The site on this target, a helix-turn-helix domain-containing protein from an unclassified Nocardia, is rich in arginine and lies largely in loops. A binder must accommodate positively charged side chains that are costly to take out of water, along with exposed backbone and small nonpolar patches. All structures and binding effects described here are computed predictions, not experimental findings.

Target sequence: MALSEAQAKVLGALARGQPLTTQELSTRTELAATTVRAAATSLTHDGWTANTDGIPTYWRITDCGLRLVATRPYREYRTTNA

Starting antibody Fv: VH: EVKLVESGGGLVQPGGSLTLSCATSGFTFSSYDMYWVRQTPEKRLEWVAYISKDGGFIYYSDAVKGRFTISRDNAKNTLFLQMSRLKSEDTAVYYCARNTPDTIDYWGQGTSVTVSS VL: DVVMTQTPLSLPVSLGDQASISCRSSQSLVDDGASQYLHWYLQKPGQSPKLLIYKVSNRFSGVPDRFSGSGSGTDFTLKISRVEAEDLGVYFCSQDYAVEDLTFGGGTKLEIK

Predicted complex (target, then binder):
Amino acid sequence: MALSEAQAKVLGALARGQPLTTQELSTRTELAATTVRAAATSLTHDGWTANTDGIPTYWRITDCGLRLVATRPYREYRTTNA
Amino acid sequence: EVKLVESGGGLVQPGGSLTLSCATSGFTFSSYDMYWVRQTPEKRLEWVAYISKDGGFIYYSDAVKGRFTISRDNAKNTLFLQMSRLKSEDTAVYYCARNTPDTIDYWGQGTSVTVSS
Amino acid sequence: DVVMTQTPLSLPVSLGDQASISCRSSQSLVDDGASQYLHWYLQKPGQSPKLLIYKVSNRFSGVPDRFSGSGSGTDFTLKISRVEAEDLGVYFCSQDYAVEDLTFGGGTKLEIK
């Protein structure tokens, strides 16, 4: 199943492998925090990302997510921290 | 006209090092991801390395990981492949190639690397 | 890695014949309704590979309409309706859905009988 635009943006922001909070993802993707949390939760359910149970929650890309974000539909969503 | 011109190939001994360059013109180099692809003496084509347009994402084939380094200088429209600890299996013609959203569309003419004692 | 297998390895033809080259992938190239990233290149003697067909059936700029591509899933075909002398060389299929898994077939040499 294809990723939504929000899911692709969240995955792309995590593509460097750095764990990020919902708020950090919200800032980088320019999506509302509620939208980010929904997208990241869906990505995690499908195995593309993972999260911590702590406060704040940190999201990170998995090895499967790294392979997905290097595919032609999604490689343009990859971002750098510069 | 899109042009890709590789240089820097030659004869090296096993364990040696060599740096390849690819001079580009006729397009906005900084807008394109790039590949190095090689063709073995048996004429098989194998990808070597990939670099995103901003240099932020780099991938290597398993055959060259830890030995080769791809880099780019967008101000000089130039792609590089730094090769070290060369093996006889690295003997090939090395092409730089322009990646588009769809696939590789243009290849250079290639530069020959021979690893032999 | 996605393995690409081409047949035949050599294809002798007379000028004006139709030619057909097969490419099979070890995994389906169908993605959730997305494009299939299967491509064909021609390497003429002494030259580098040149793109002919991208994403199964799209002719690259300047490629004559006697070249056509078809197929889906694991089985793909390149057809040349009337072979001309300029068509001689080695044909490669490739797939690159994941940019870090670009793989090529072993090649098919199109040559005169």
């Amino acid at each position: 199943m294809a990723l939504s635009e929000a899911q692709a943006k969240v995955l792309g922001a995590l593509a460097r492998g750095q764990p990020l909070t919902t708020q950090e993802l919200s800032t980088r993707t320019e999506l509302a925090a509620t939208t980010v949390r929904a997208a990241a939760t869906s990505l995690t359910h499908d195995g593309w990302t993972a999260n911590t149970d702590g406060i704040p929650t940190y999201w990170r890309i998995t090895d499967c997510g790294l392979r997905l974000v290097a595919t032609r539909p999604y490689r343009e969503y990859r971002t750098t921290n510069a | 006209e899109v042009k890709l011109v590789e240089s820097g190939g030659g004869l090296v001994q096993p364990g040696g090092s060599l740096t390849l360059s690819c001079a580009t013109s006729g397009f906005t180099f900084s807008s394109y991801d790039m590949y190095w692809v090689r063709q073995t003496p048996e004429k098989r084509l194998e990808w070597v390395a990939y670099i995103s347009k901003d240099g932020g994402f780099i991938y290597y084939s398993d055959a060259v990981k830890g030995r080769f380094t791809i880099s780019r200088d967008n101000a000089k429209n130039t792609l590089f492949l730094q090769m070290s600890r060369l093996k006889s299996e690295d003997t090939a013609v090395y092409y730089c190639a322009r990646n588009t959203p769809d696939t590789i569309d243009y290849w250079g003419q290639g530069t020959s690397v021979t690893v032999s004692s | 890695d996605v393995v690409m297998t081409q047949t035949p390895l050599s294809l002798p033809v007379s000028l004006g014949d139709q030619a057909s080259i097969s490419c099979r992938s070890s995994q389906s190239l169908v993605d959730d309704g997305a494009s299939q990233y299967l491509h064909w290149y021609l390497q003429k003697p002494g030259q580098s590979p040149k793109l002919l067909i991208y994403k199964v059936s799209n002719r690259f700029s300047g490629v004559p309409d006697r070249f056509s591509g078809s197929g889906s899933g694991t089985d793909f075909t390149l057809k040349i309706s009337r072979v001309e002398a300029e068509d001689l060389g080695v044909y490669f299929c490739s797939q690159d859905y994941a940019v870090e898994d670009l793989t090529f077939g072993g090649g098919t040499k199109l040559e005169i009988k």

Numbering is sequential along each chain. Binder residues are labelled VH or VL, and unlabelled residues belong to the target. Each mutant is made from and compared with the template, the best design so far, which is retained unless a replacement is stated.

## VH Pro101 and VL Tyr97

VH P101N with VL Y97H is predicted to be strongly deleterious. In the template, both positions hydrogen-bond to Arg72 through their backbones, and the tyrosine rests against Thr71 and Pro73. The mutant cannot be placed reliably. Lost proline rigidity or a smaller, more polar ring could be responsible.

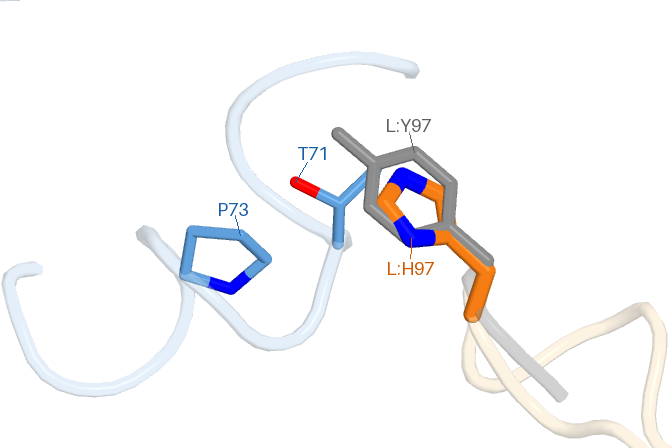
VL Y97H near Thr71 and Pro73, with the old side chain gray, the new one orange and target residues blue. Only one of the repeated predictions is pictured each time, with dashes for its possible hydrogen bonds; the text goes by what most predictions agree on, which may be fewer bonds.

## VL Tyr37

VL Y37E alone comes out far behind in the prediction. The CDR-L1 tyrosine lies against Arg72, and glutamate yields no dependable binding mode. An aromatic surface apparently serves this arginine better here than an opposite charge.

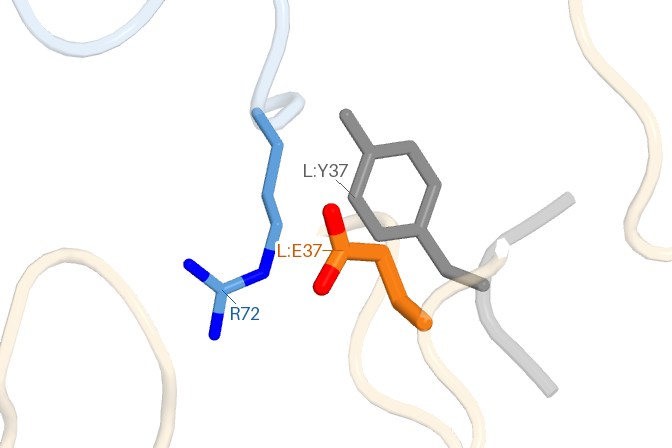
VL Y37E beside Arg72.

## VL Asp96 and Tyr97

VL D96W with VL Y97K is predicted to be very harmful, leaving the complex unresolved. The pair removes the aspartate's salt bridge to Arg72 and the ring covering Thr71 and Pro73. Added bulk and positive charge probably suit this CDR-L3 stretch poorly.

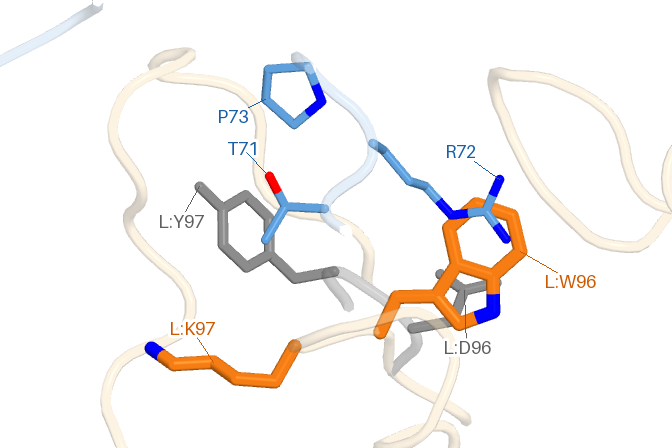
VL Y97K and D96W, overlaid on the template's pose, with Thr71, Arg72 and Pro73.

## VH Tyr50 and VL Asp32

The prediction puts VH Y50F with VL D32S behind. Phenylalanine lacks the hydroxyl that bonded to Arg78, and serine touches Met1 without the former hydrogen bond to its backbone. VH Asp33 also loses its salt bridge to Arg78, while VH Asp54 gains contact with Thr80. Either lost hydrogen bond may contribute.

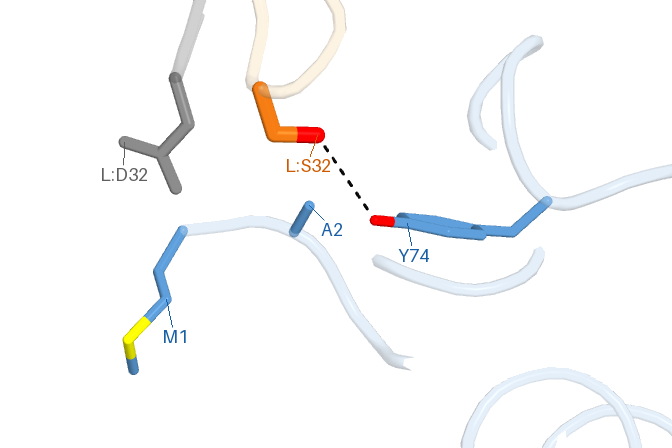
VL D32S with Met1, Ala2 and Tyr74.

## VL Tyr97

On its own, VL Y97Q is predicted to be strongly deleterious. The backbone bond to Arg72 survives, but contact with Thr71 and Pro73 disappears. The VH Asp33 salt bridge to Arg75 and the VL Val99 contact with Arg72 also go, suggesting that the ring helps seat the wider interface.

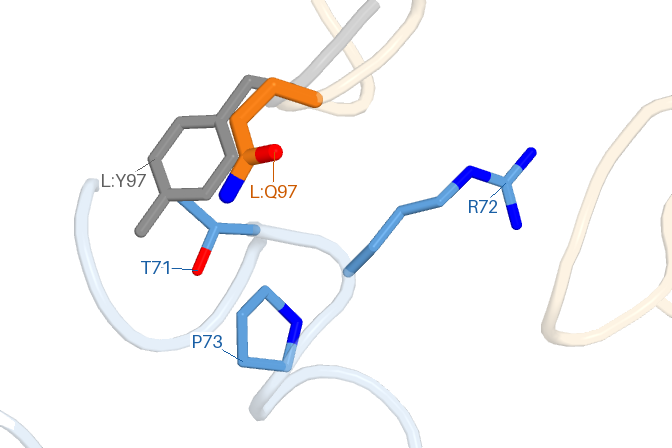
VL Y97Q with Thr71, Arg72 and Pro73.

## VH Lys53 and Phe57

VH K53L with VH F57Q falls far behind in the prediction. These CDR-H2 mutations remove the lysine's salt bridge to Glu76 and the ring that meets Ala15, Arg16, Arg78 and Thr79. No trustworthy complex emerges, and the two effects cannot be separated.

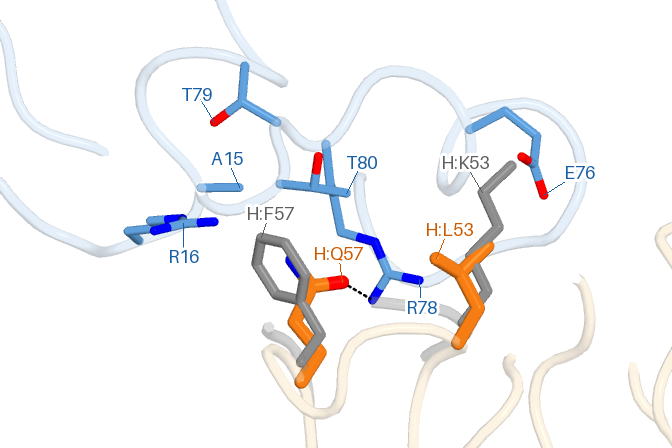
VH F57Q and K53L with Ala15, Arg16, Glu76, Arg78, Thr79 and Thr80.

## VH Pro101 and VL Tyr97

Combining VH P101A and VL Y97V is predicted to be very harmful. Both backbone bonds to Arg72 persist, but valine reaches Thr71 and misses Pro73. VH Asp33 releases Arg78, VH Tyr59 leaves Ala70 and VL Val99 leaves Arg72, although VH Asp54 meets Thr80. Preserving the backbone bonds appears insufficient.

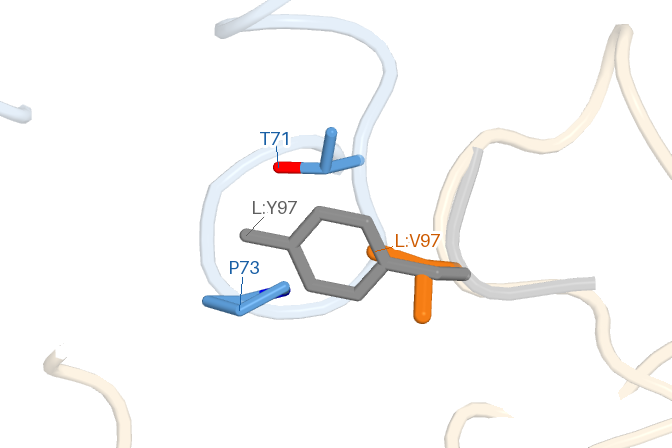
VL Y97V with Thr71 and Pro73.

## VH Asp33 and Lys53

VH D33Y with VH K53Y comes out far behind in the prediction, with no well-defined placement. The aspartate paired with Arg75 and Arg78, and the lysine with Glu76. Removing the like charge near Glu76 apparently cannot offset replacing these salt bridges with bulky, neutral rings.

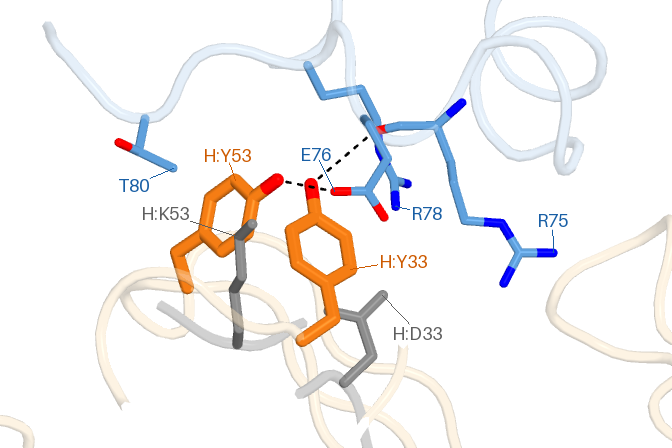
VH D33Y and K53Y with Arg75, Glu76, Arg78 and Thr80.

## VH Asp54 and VL Asp96

A large deleterious effect is predicted for VH D54F with VL D96T. VH Asp54 only grazes Thr80, whereas VL Asp96 forms a salt bridge with Arg72. Losing that bridge is a plausible cause, but the mutant's placement is too uncertain to interpret.

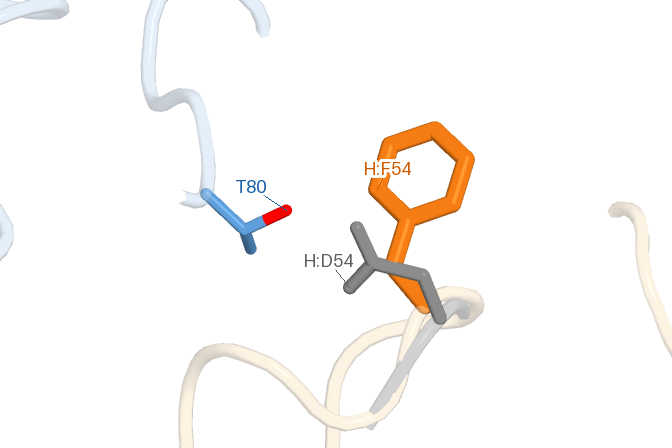
VH D54F near Thr80, with the mutant overlaid on the template's pose.

## VH Thr103

VH T103V is predicted to be beneficial and becomes the template. This CDR-H3 position trades a hydroxyl for a methyl and remains marginal to Arg72. Arg75 gains a hydrogen bond from the VL Tyr97 backbone but loses its links to VH Asp33 and VH Thr100, and VL Val99 leaves Arg72. These shifts do not clearly explain the gain.

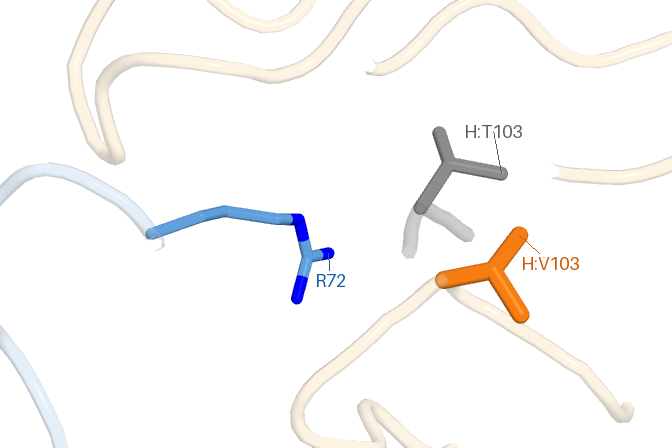
VH T103V near Arg72.

## VL Tyr97

The prediction for VL Y97M is harmful. Methionine keeps the backbone bonds to Arg72 and Arg75 and still meets Pro73, but loses Thr71. VL Asp32 also loses a contact with Ala2. A flexible nonpolar chain seems to replace only part of the ring's surface.

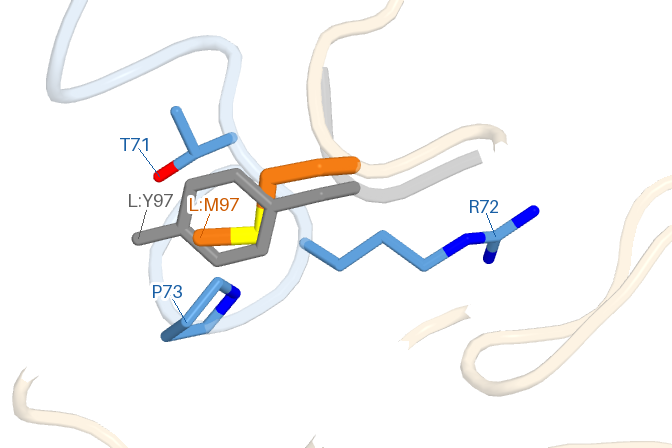
VL Y97M with Thr71, Arg72 and Pro73.

## VL Asp96 and Ala98

VL D96G with VL A98E is predicted to be strongly deleterious. Glutamate forms a salt bridge with Arg67 from a previously peripheral position, while glycine keeps the backbone bond to Arg72 but gives up the salt bridge. The new ion pair apparently does not compensate, though glycine's flexibility may also matter.

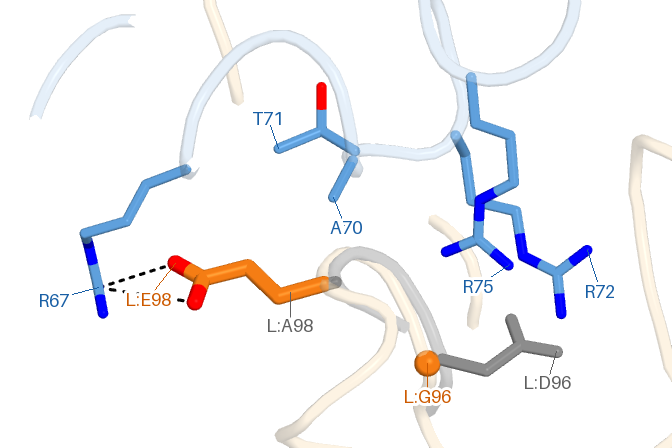
VL D96G and A98E with Arg67, Ala70, Thr71, Arg72 and Arg75.

## VL Asp32 and Leu102

VL D32P with VL L102V comes out ahead in the prediction, and both are carried forward. Proline stays against Met1 and Ala2 without the aspartate's hydrogen bond, and VL position 102 makes no lasting target contact before or after. The gain may be indirect and cannot be assigned to either mutation.

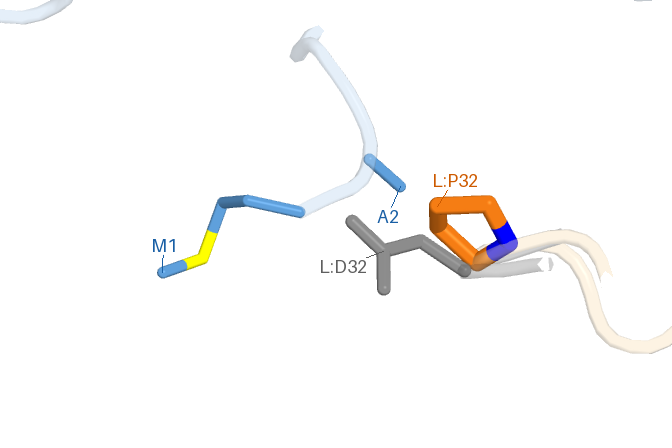
VL D32P with Met1 and Ala2.

## VL Pro32

VL P32L is predicted to be neutral, so proline stays. Leucine makes no persistent contact with Met1 or Ala2, which suggests that neither this patch nor proline's rigidity is essential.

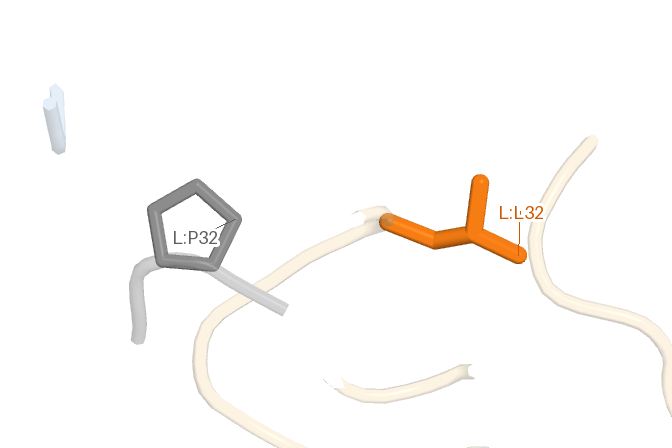
VL P32L, with the template overlaid on the mutant's pose and no target residue close enough to draw.

## VH Asn99 and VL Ala34

VH N99D with VL A34G is predicted to be helpful and forms the new template. Asparagine hydrogen-bonded to Arg72, and the similarly shaped aspartate makes salt bridges with Arg72 and Arg75. VH Tyr59 gains contact with Ala70, while VL Asp96 lies less closely against Arg72 and VL Tyr97 loses its bond to Arg75. Charge pairing is the likely benefit, but an indirect effect of VL Gly34, which stays off the target, is not excluded.

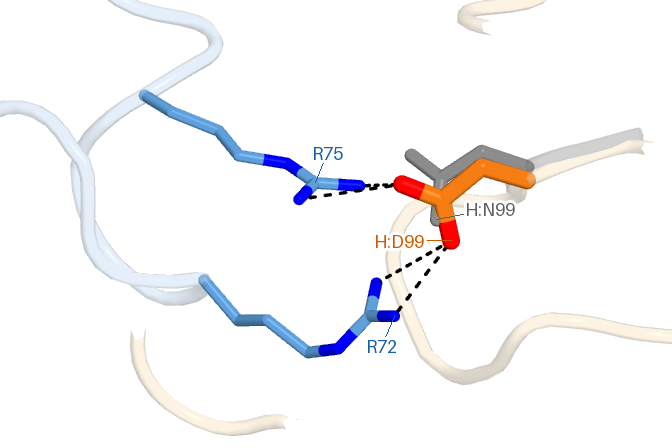
VH N99D with Arg72 and Arg75.

## VH Asp102

VH D102T is predicted to be harmless but no improvement, and is not kept. The aspartate only brushes Arg72, while threonine bonds to it through the backbone. Negative charge seems dispensable at this position.

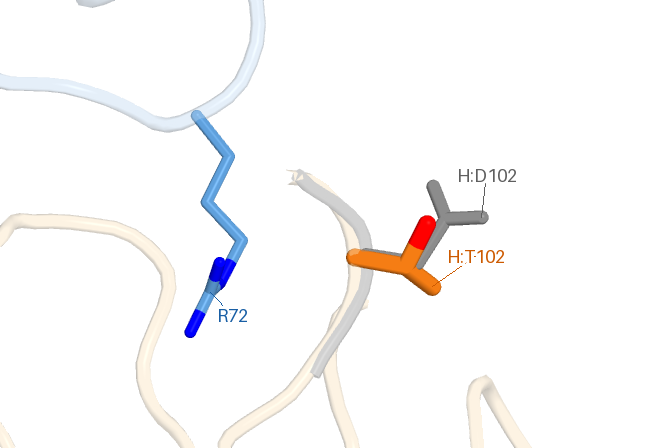
VH D102T beside Arg72.

## VL Tyr97 and Glu100

VL Y97W with VL E100P lands far behind in the prediction. Tryptophan keeps Thr71 and the backbone bond to Arg72 but misses Pro73, and proline gives up glutamate's faint contact with Arg67 and Ala70. VH Tyr59 leaves Ala70, and VL Pro32 leaves Ala2. The larger ring may fit poorly, or proline may distort CDR-L3.

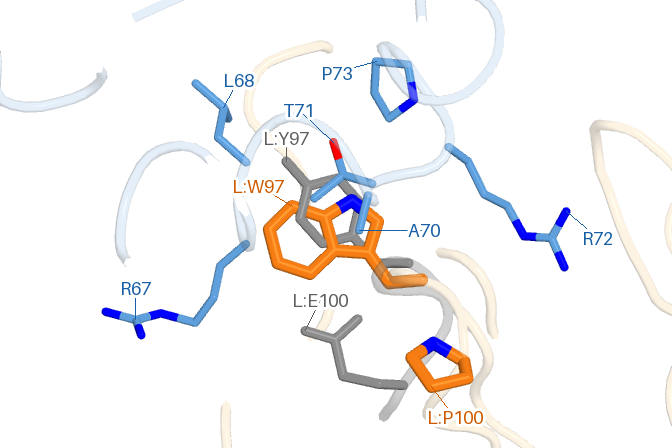
VL Y97W and E100P with Arg67, Leu68, Ala70, Thr71, Arg72 and Pro73.

## The final design and what the target wants

The best design carries VH N99D and T103V with VL D32P, A34G and L102V. It is predicted to be far ahead of the start, with a confidently modelled interface.

Final sequence: VH: EVKLVESGGGLVQPGGSLTLSCATSGFTFSSYDMYWVRQTPEKRLEWVAYISKDGGFIYYSDAVKGRFTISRDNAKNTLFLQMSRLKSEDTAVYYCARDTPDVIDYWGQGTSVTVSS VL: DVVMTQTPLSLPVSLGDQASISCRSSQSLVDPGGSQYLHWYLQKPGQSPKLLIYKVSNRFSGVPDRFSGSGSGTDFTLKISRVEAEDLGVYFCSQDYAVEDVTFGGGTKLEIK

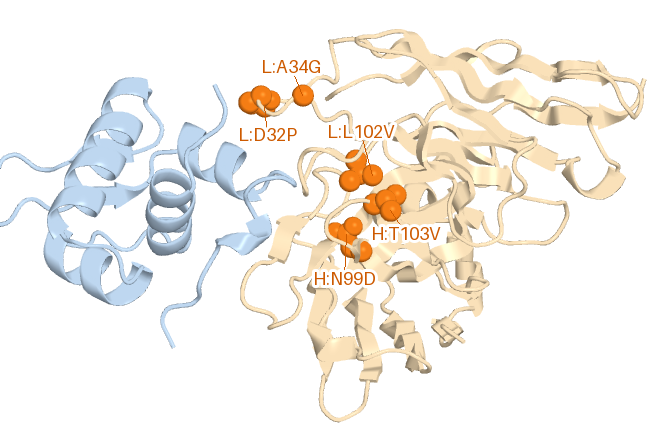
The final complex, with the target pale blue, the binder pale orange and side chains that differ from the start as orange spheres.

The predictions favor enclosing Arg72 with carboxylates at VH 99 and VL 96, a tyrosine ring at VL 37, and backbone hydrogen bonds from CDR-H3 and CDR-L3. They favor tyrosine at VL 97, the only residue tried there that covers both Thr71 and Pro73. Valine is preferred to threonine at VH 103, for reasons that remain unclear.

Along the rest of the site, the favored design pairs VH Asp33 and VH Asp99 with Arg75, and VH Lys53 with Glu76. VH Tyr50 and VH Tyr59 hydrogen-bond to Arg78, and VH Phe57 covers Ala15, Arg16 and Arg78. None of these residues was tested by a single mutation. VL 32 and VH 102 appear more permissive.

The predictions argue against removing the charges at VH 33, VH 53 and VL 96, replacing the interface aromatics, or adding acid merely because an arginine is near. Negative charge appears useful where it pairs directly with the central arginines and leaves the surrounding rings in place.